The target was an archaeal protein containing an RNase H type-1 domain.

Target sequence: MSDRLPPSLLLYFDASVRYGEDNATPTSAAVGFVVEDGTETIIEGSLPVRTFVSSAHLEYRALLESVQAVAGLNGRIASLHVHGDADAVIDAVDPTTDATPGDRIMRQRVAAIRAAVEEIPTVTYRAVGRGRNERAHALAQSGHATE

Its binding site combined two loops, around T25–T27 and R50–S54, with D103 and an adjoining helix, where the hydrophobic I105 lay among R104, R107 and R109.

The starting design was a 71-residue minibinder: SDFFVEDLAEELQDALKKKAEELGVPEKDYYKARSKINKAMDAINKGEIDEETAKEIGKKVLEKIIEELSQ

In silico complex, binder last:
Amino acid sequence: MSDRLPPSLLLYFDASVRYGEDNATPTSAAVGFVVEDGTETIIEGSLPVRTFVSSAHLEYRALLESVQAVAGLNGRIASLHVHGDADAVIDAVDPTTDATPGDRIMRQRVAAIRAAVEEIPTVTYRAVGRGRNERAHALAQSGHATE
Amino acid sequence: SDFFVEDLAEELQDALKKKAEELGVPEKDYYKARSKINKAMDAINKGEIDEETAKEIGKKVLEKIIEELSQ
């Protein structure tokens, strides 16, 4: 076994929807996330989402994309500490709460998120305010398709 | 683990986009039509409707939307 301790990682995620001139019809969607090891950024994600059923489902997609990126890292991870400003998503994925996802898509996403992190010994989930999620928000905003 | 609602939404949206391009529909009208599909798929999802019935409903929704765009 390696002498080095496996890292403890911080994860931040967010989603973004753009609307047309009526301020009600979605025109594009994107997700963003960042993963840090101490002060070092090791993953930045910023990608468009072509299809979504509702904006609520998009926040779950953002988290799923981010934990799948973490699962793709080489080596063991000691802990993953997840942060997002979508309280409902955080509560739904956190196994220590009694929250139940509201629909079939949300339940499917929660199951996939939990599967992606199942080999990490410690995973925590924390809802954070907008000011503590600015990098992930910016990455989500930059993820929209340019054309 | 069941992806069919989102897969169905994607199929219907792809078909809509192709038809809207053939008809020369303005981009804003395409987005409104796509939003109607999204709302229908959300309703199917929340109603926990089975996959076969959902496909039938989705097909009818798409046909109605395309008919409206053709006017």

It met the target through its first two helices and their flanking loops. All structures and binding outcomes here were computed, and none was measured. Each trial edited the best binder so far, which we will call the parent sequence.

## Trial 1

The E10L/Y31N/R34Y/I49E variant looked, in prediction, like a far worse binder than the parent sequence. On helix 1, E10 had formed a salt bridge with target R50, which leucine cannot do. On helix 2, R34 had hydrogen-bonded to the target backbone at P26 and T27. Either loss might have mattered, but the variant could not be placed reliably.

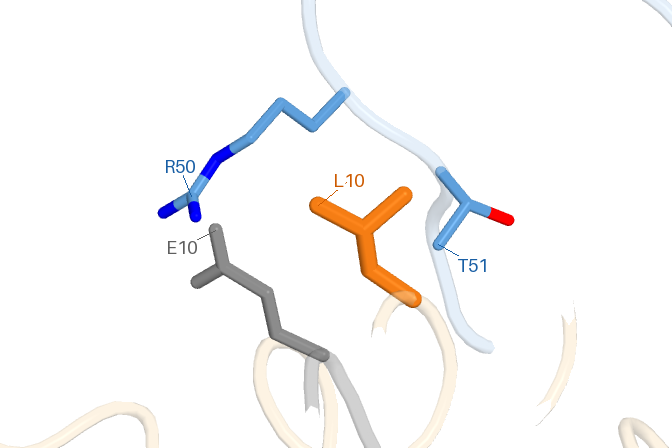
E10L is shown beside target R50 and T51, with the old side chain gray, the new one orange and target residues blue. Dashes in these pictures mark polar contacts in a single prediction; some don't hold up in repeat predictions, and the text doesn't count them.

## Trial 2

As a variant of the parent sequence, K46E/E48D was a weaker predicted binder. Binder K46 and E48 had formed salt bridges with target D103 and R107, respectively. The new geometry was uncertain, but reversing one charge and shortening the other side chain plausibly disturbed both pairings.

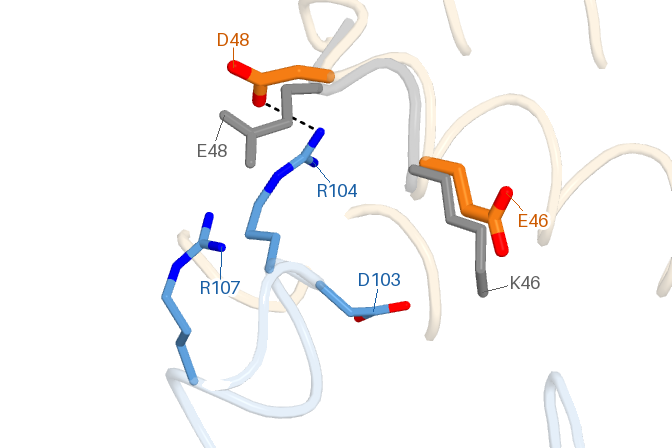
K46E/E48D is shown with target D103, R104 and R107.

## Trial 3

Against the parent sequence, E6L/E10Q won on predicted affinity. On helix 1, L6 gave up glutamate's salt bridge to target R109, kept touching I105 and added T51. Binder Q10 exchanged its packing and the bridge to target R50 for a hydrogen bond to T51. Elsewhere, binder N45 gained a hydrogen bond to target H57, while binder I44 lost one to target R104. Leucine may have suited the hydrophobic surface better, though neither edit was tested alone. Both were carried forward.

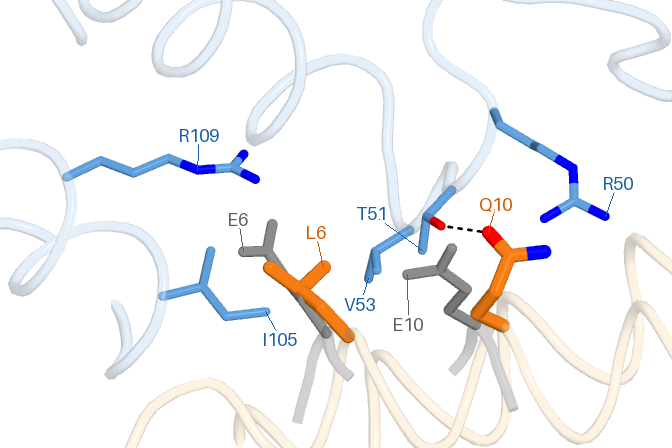
E6L/E10Q is shown with target R50, T51, V53, I105 and R109.

## Trial 4

The D2Q/S35I variant looked like a much poorer binder than the parent sequence when modelled. Binder D2, in the opening loop, had contacted target Q108, while S35 on helix 2 only grazed target T25 and P26. With no dependable placement, we could not tell whether lost charge or added bulk mattered.

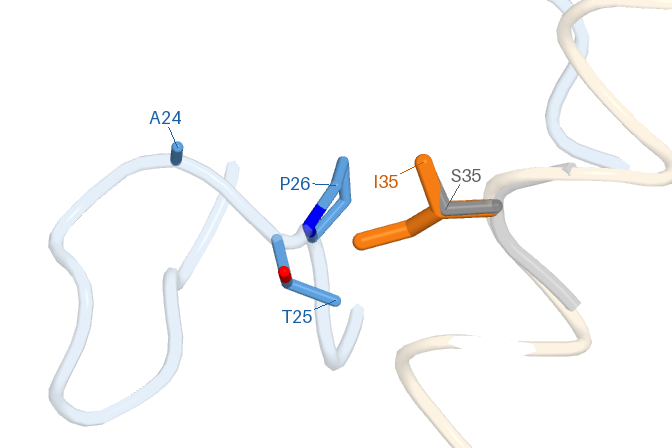
S35I is overlaid on the parent's pose beside target A24, T25 and P26.

## Trial 5

R34M/N45D was predicted to be a far weaker binder than the parent sequence. On helix 2, R34 had hydrogen-bonded to the backbone of target T27, and N45 to target H57 and D103. No clear arrangement emerged, but neither new side chain normally donates hydrogen bonds, and aspartate may have repelled D103.

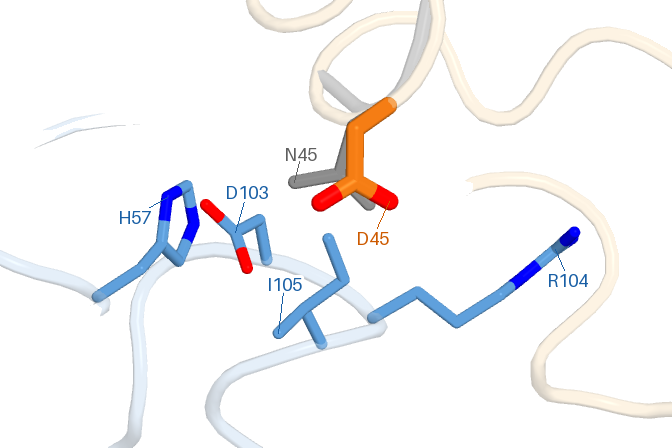
N45D is overlaid on the parent's pose near target H57, D103, R104 and I105.

## Trial 6

Against the parent sequence, D2S/K46Y lost heavily on computed affinity. Binder D2 had rested against target Q108, and K46, late in helix 2, had paired with target D103. Tyrosine cannot supply that positive charge, a possible cost, although the new contacts remained unresolved.

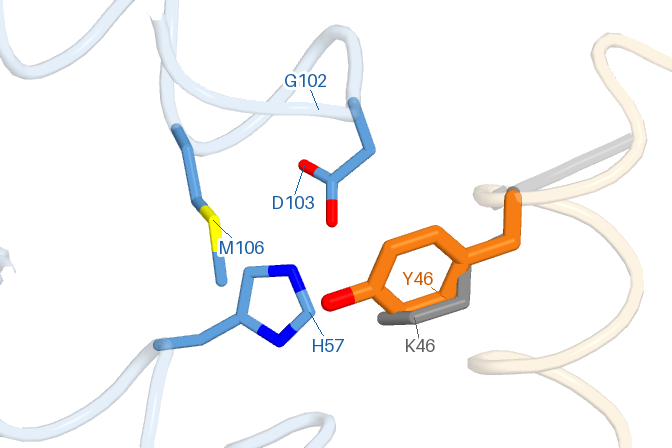
K46Y is shown with target H57, G102, D103 and M106.

## Trial 7

The L6E/Q10D/Y31H/N45D variant looked like a far worse predicted binder than the parent sequence. Binder E6 and D10 restored salt bridges to target R109 and R50, and binder H31 still touched target T27. Binder D45 bridged to target R104 but sat close to the negative D103, and binder N38 lost its hydrogen bond to the backbone of target F52. Extra salt bridges were evidently not enough, perhaps because repulsion and the missing leucine outweighed them.

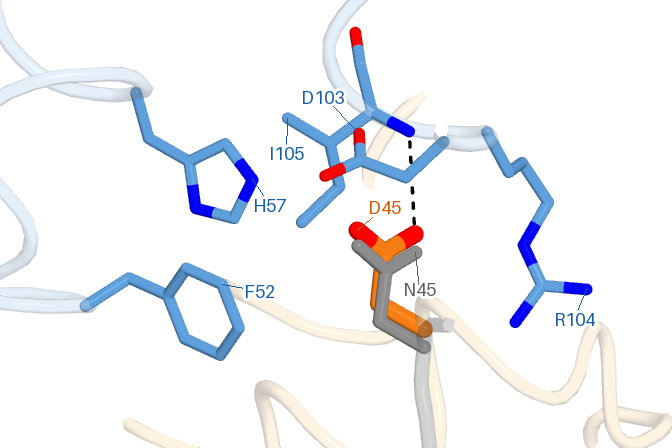
N45D is shown with target F52, H57, D103, R104 and I105.

## Trial 8

As a variant of the parent sequence, Y31L/D42N was a stronger predicted binder. On helix 2, L31 lay against target T27 as tyrosine had. Binder N42 stayed against target V53 while shedding a negative charge near D103, so relieved repulsion was a plausible, though unisolated, explanation.

Contacts shifted elsewhere too. Binder L6 and N38 picked up target V53, and binder R34 regained the backbone of target P26. Binder L6 left target T51, and binder Q10 and N45 lost their hydrogen bonds to target T51 and H57. Both edits were kept.

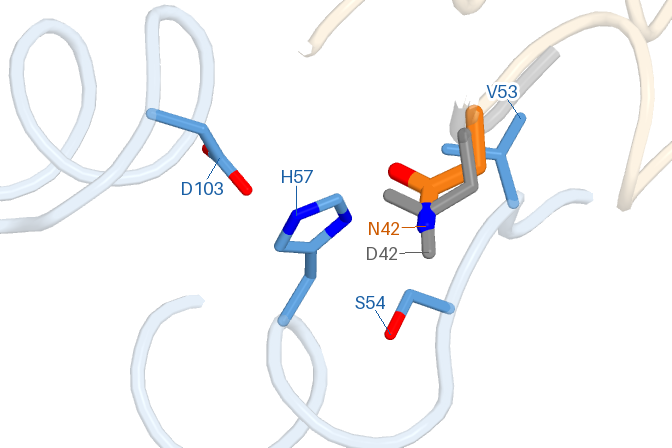
D42N is shown with target V53, S54, H57 and D103.

## Trial 9

Against the parent sequence, F3Q/A9S/Q13K/N38F lost badly on predicted affinity. Binder F3 had leaned on target Q108 and R109, and binder N38 had hydrogen-bonded to the backbone of target F52, while positions 9 and 13 made only glancing contact. Losing the ring or the amide could have hurt, but the variant's position was uncertain.

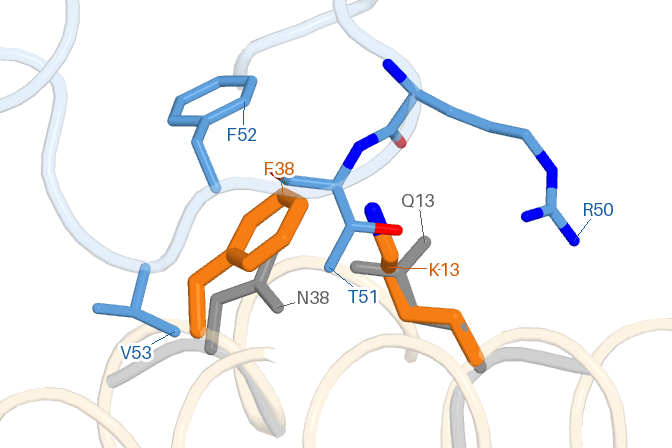
Q13K/N38F is overlaid on the parent's pose beside target R50, T51, F52 and V53.

## Trial 10

The modelled D2Y/Q13E/N42H/E48D variant looked like a much worse binder than the parent sequence. Rings replaced binder D2 and N42, which had contacted target Q108 and V53, and the acid paired with target R107 became shorter. Crowding or lost reach was possible, with no trustworthy structure to confirm either.

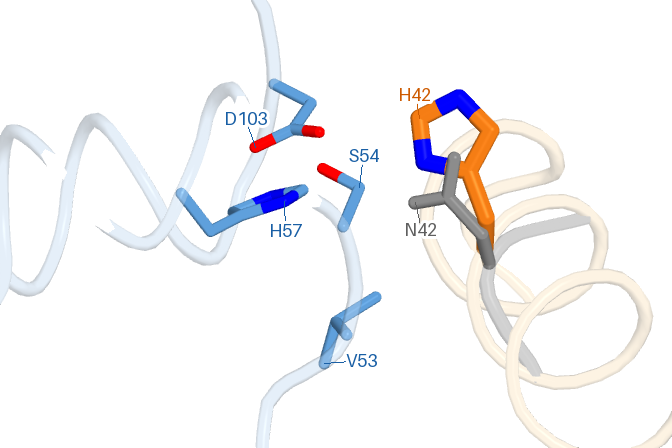
N42H is shown with target V53, S54, H57 and D103.

## Trial 11

D2T/V5I/I44Y/N45L was expected to bind far more weakly than the parent sequence. Binder V5 and I44 had only brushed the target, whereas D2 had contacted target Q108, and N45 had hydrogen-bonded to target D103 and the I105 backbone. Leucine's side chain cannot make those bonds, a likely penalty, though the complex was poorly defined.

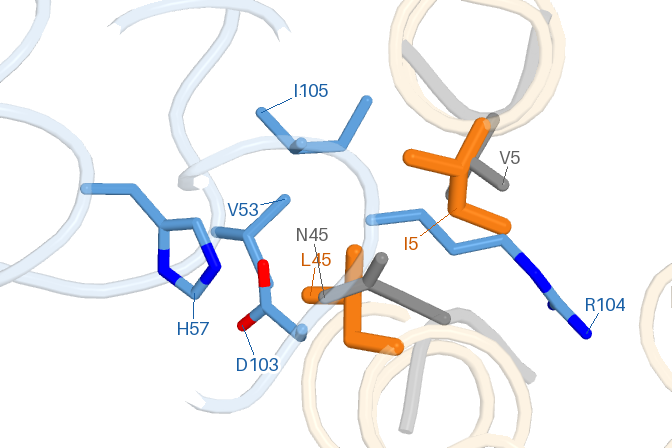
V5I/N45L is shown with target V53, H57, D103, R104 and I105.

## Trial 12

Against the parent sequence, Q13H/N45V lost by a wide margin on computed affinity. Q13 on helix 1 had scarcely reached the target, so suspicion fell on binder position 45, where branched, nonpolar valine replaced the amide bonded to target D103. No reliable placement was available to check this.

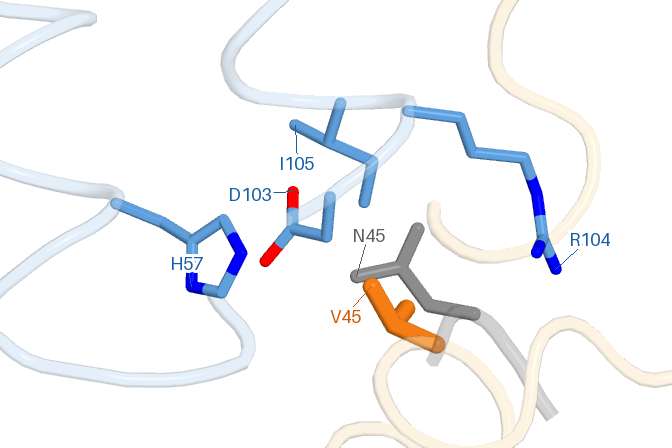
N45V is shown with target H57, D103, R104 and I105.

## Trial 13

The V5L/Q10L/M41I/E48Y variant looked, in prediction, like a far poorer binder than the parent sequence. Binder Q10 had lain against target R50 and T51, and M41 on helix 2 against target V53. Altered packing might have contributed, as might removing the acid that paired with target R107, but the new contacts were unclear.

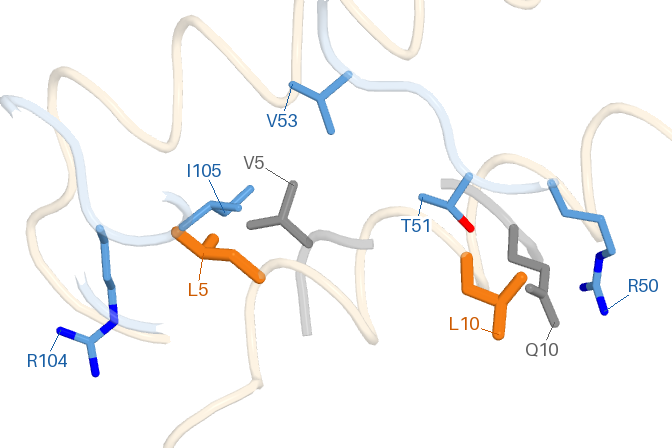
V5L/Q10L is shown with target R50, T51, V53, R104 and I105.

## Trial 14

As a variant of the parent sequence, D2N/Q13E/R34Q/N42S was a much weaker predicted binder. Binder R34 had reached the target backbone at P26 and T27, and binder N42 had touched target V53. Their shorter replacements may have fallen out of reach, although modelling settled on no convincing arrangement.

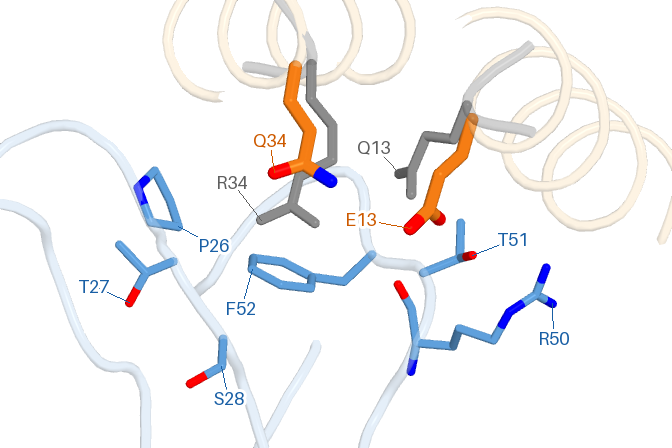
Q13E/R34Q is overlaid on the parent's pose near target P26–S28 and R50–F52.

## Trial 15

Against the parent sequence, F3D/N45H lost heavily on predicted affinity. The edits removed the ring beside target Q108 and R109 and put a bulkier side chain where asparagine had bonded to target D103. Either could have been responsible, and the variant's contacts could not be established.

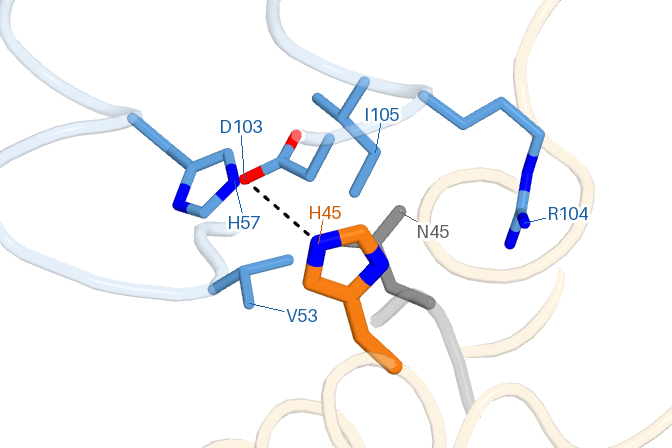
N45H is shown with target V53, H57, D103, R104 and I105.

## Trial 16

The N45E/I49L variant looked like a far worse binder than the parent sequence when modelled. Binder I49, in a loop, had bonded to target R104 through its backbone, which leucine shares. An acid replacing the amide beside target D103 therefore seemed the likelier problem, though the placement was doubtful.

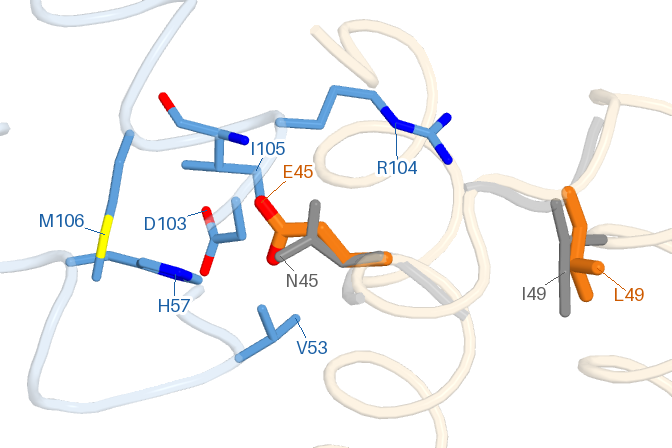
N45E/I49L is overlaid on the parent's pose near target V53, H57 and D103–M106.

## Trial 17

As a variant of the parent sequence, F3Y/Q10E/S35A/G47A was a stronger predicted binder. Binder Y3 preserved the aromatic contact with target Q108 and R109, and binder E10 recovered the salt bridge to target R50. The two alanines made little or no target contact but may have steadied helix 2. No single edit could be credited, and all four were kept.

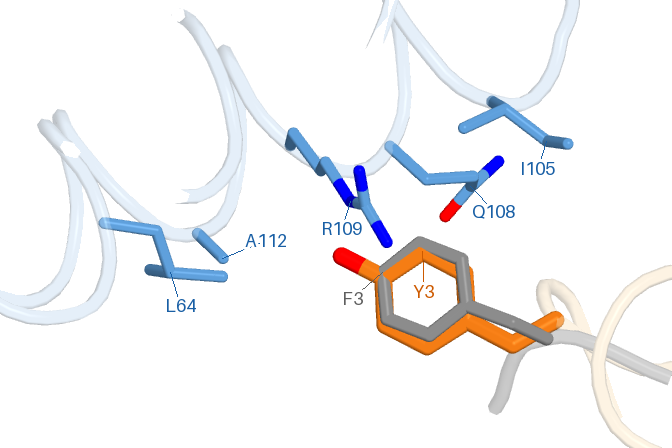
F3Y is shown with target L64, I105, Q108, R109 and A112.

## The resulting design

The best design overall came from trial 17: SDYFVLDLAEELQDALKKKAEELGVPEKDYLKARAKINKAMNAINKAEIDEETAKEIGKKVLEKIIEELSQ

It carried F3Y/E6L/Y31L/S35A/D42N/G47A, with position 10 back at glutamate, and was predicted to bind far better than the starting design, through a confidently modelled interface.

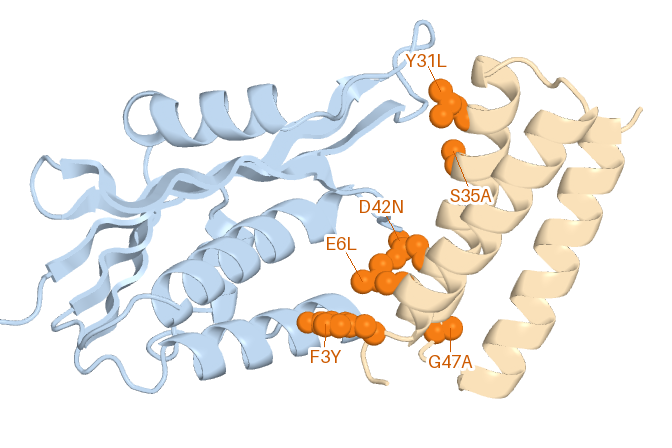
The whole final complex is shown with the target pale blue, the binder pale orange and side chains that differ from the start as orange spheres.

So what did this target want? Because edits always came in groups, the lessons remained inferences. The predictions favored an aromatic ring at binder position 3 against target Q108 and R109, and leucine at 6 against target V53 and I105. Methionine at 41 also covered V53, and leucine at 31 sufficed against target T27.

Around that packing, they favored hydrogen bonds from binder R34 and N38 to the target's backbone, and neutral asparagines at 42 and 45 near target D103. Acids fitted where binder E10 and D14 faced target R50, and where binder E48 faced target R104 and R107, although more salt bridges did not always mean better predicted binding.

Every variant that replaced binder D2, R34, N45, K46 or E48 fared worse. Above all, the predictions favored keeping the amide at position 45 and avoiding negative charge beside target D103.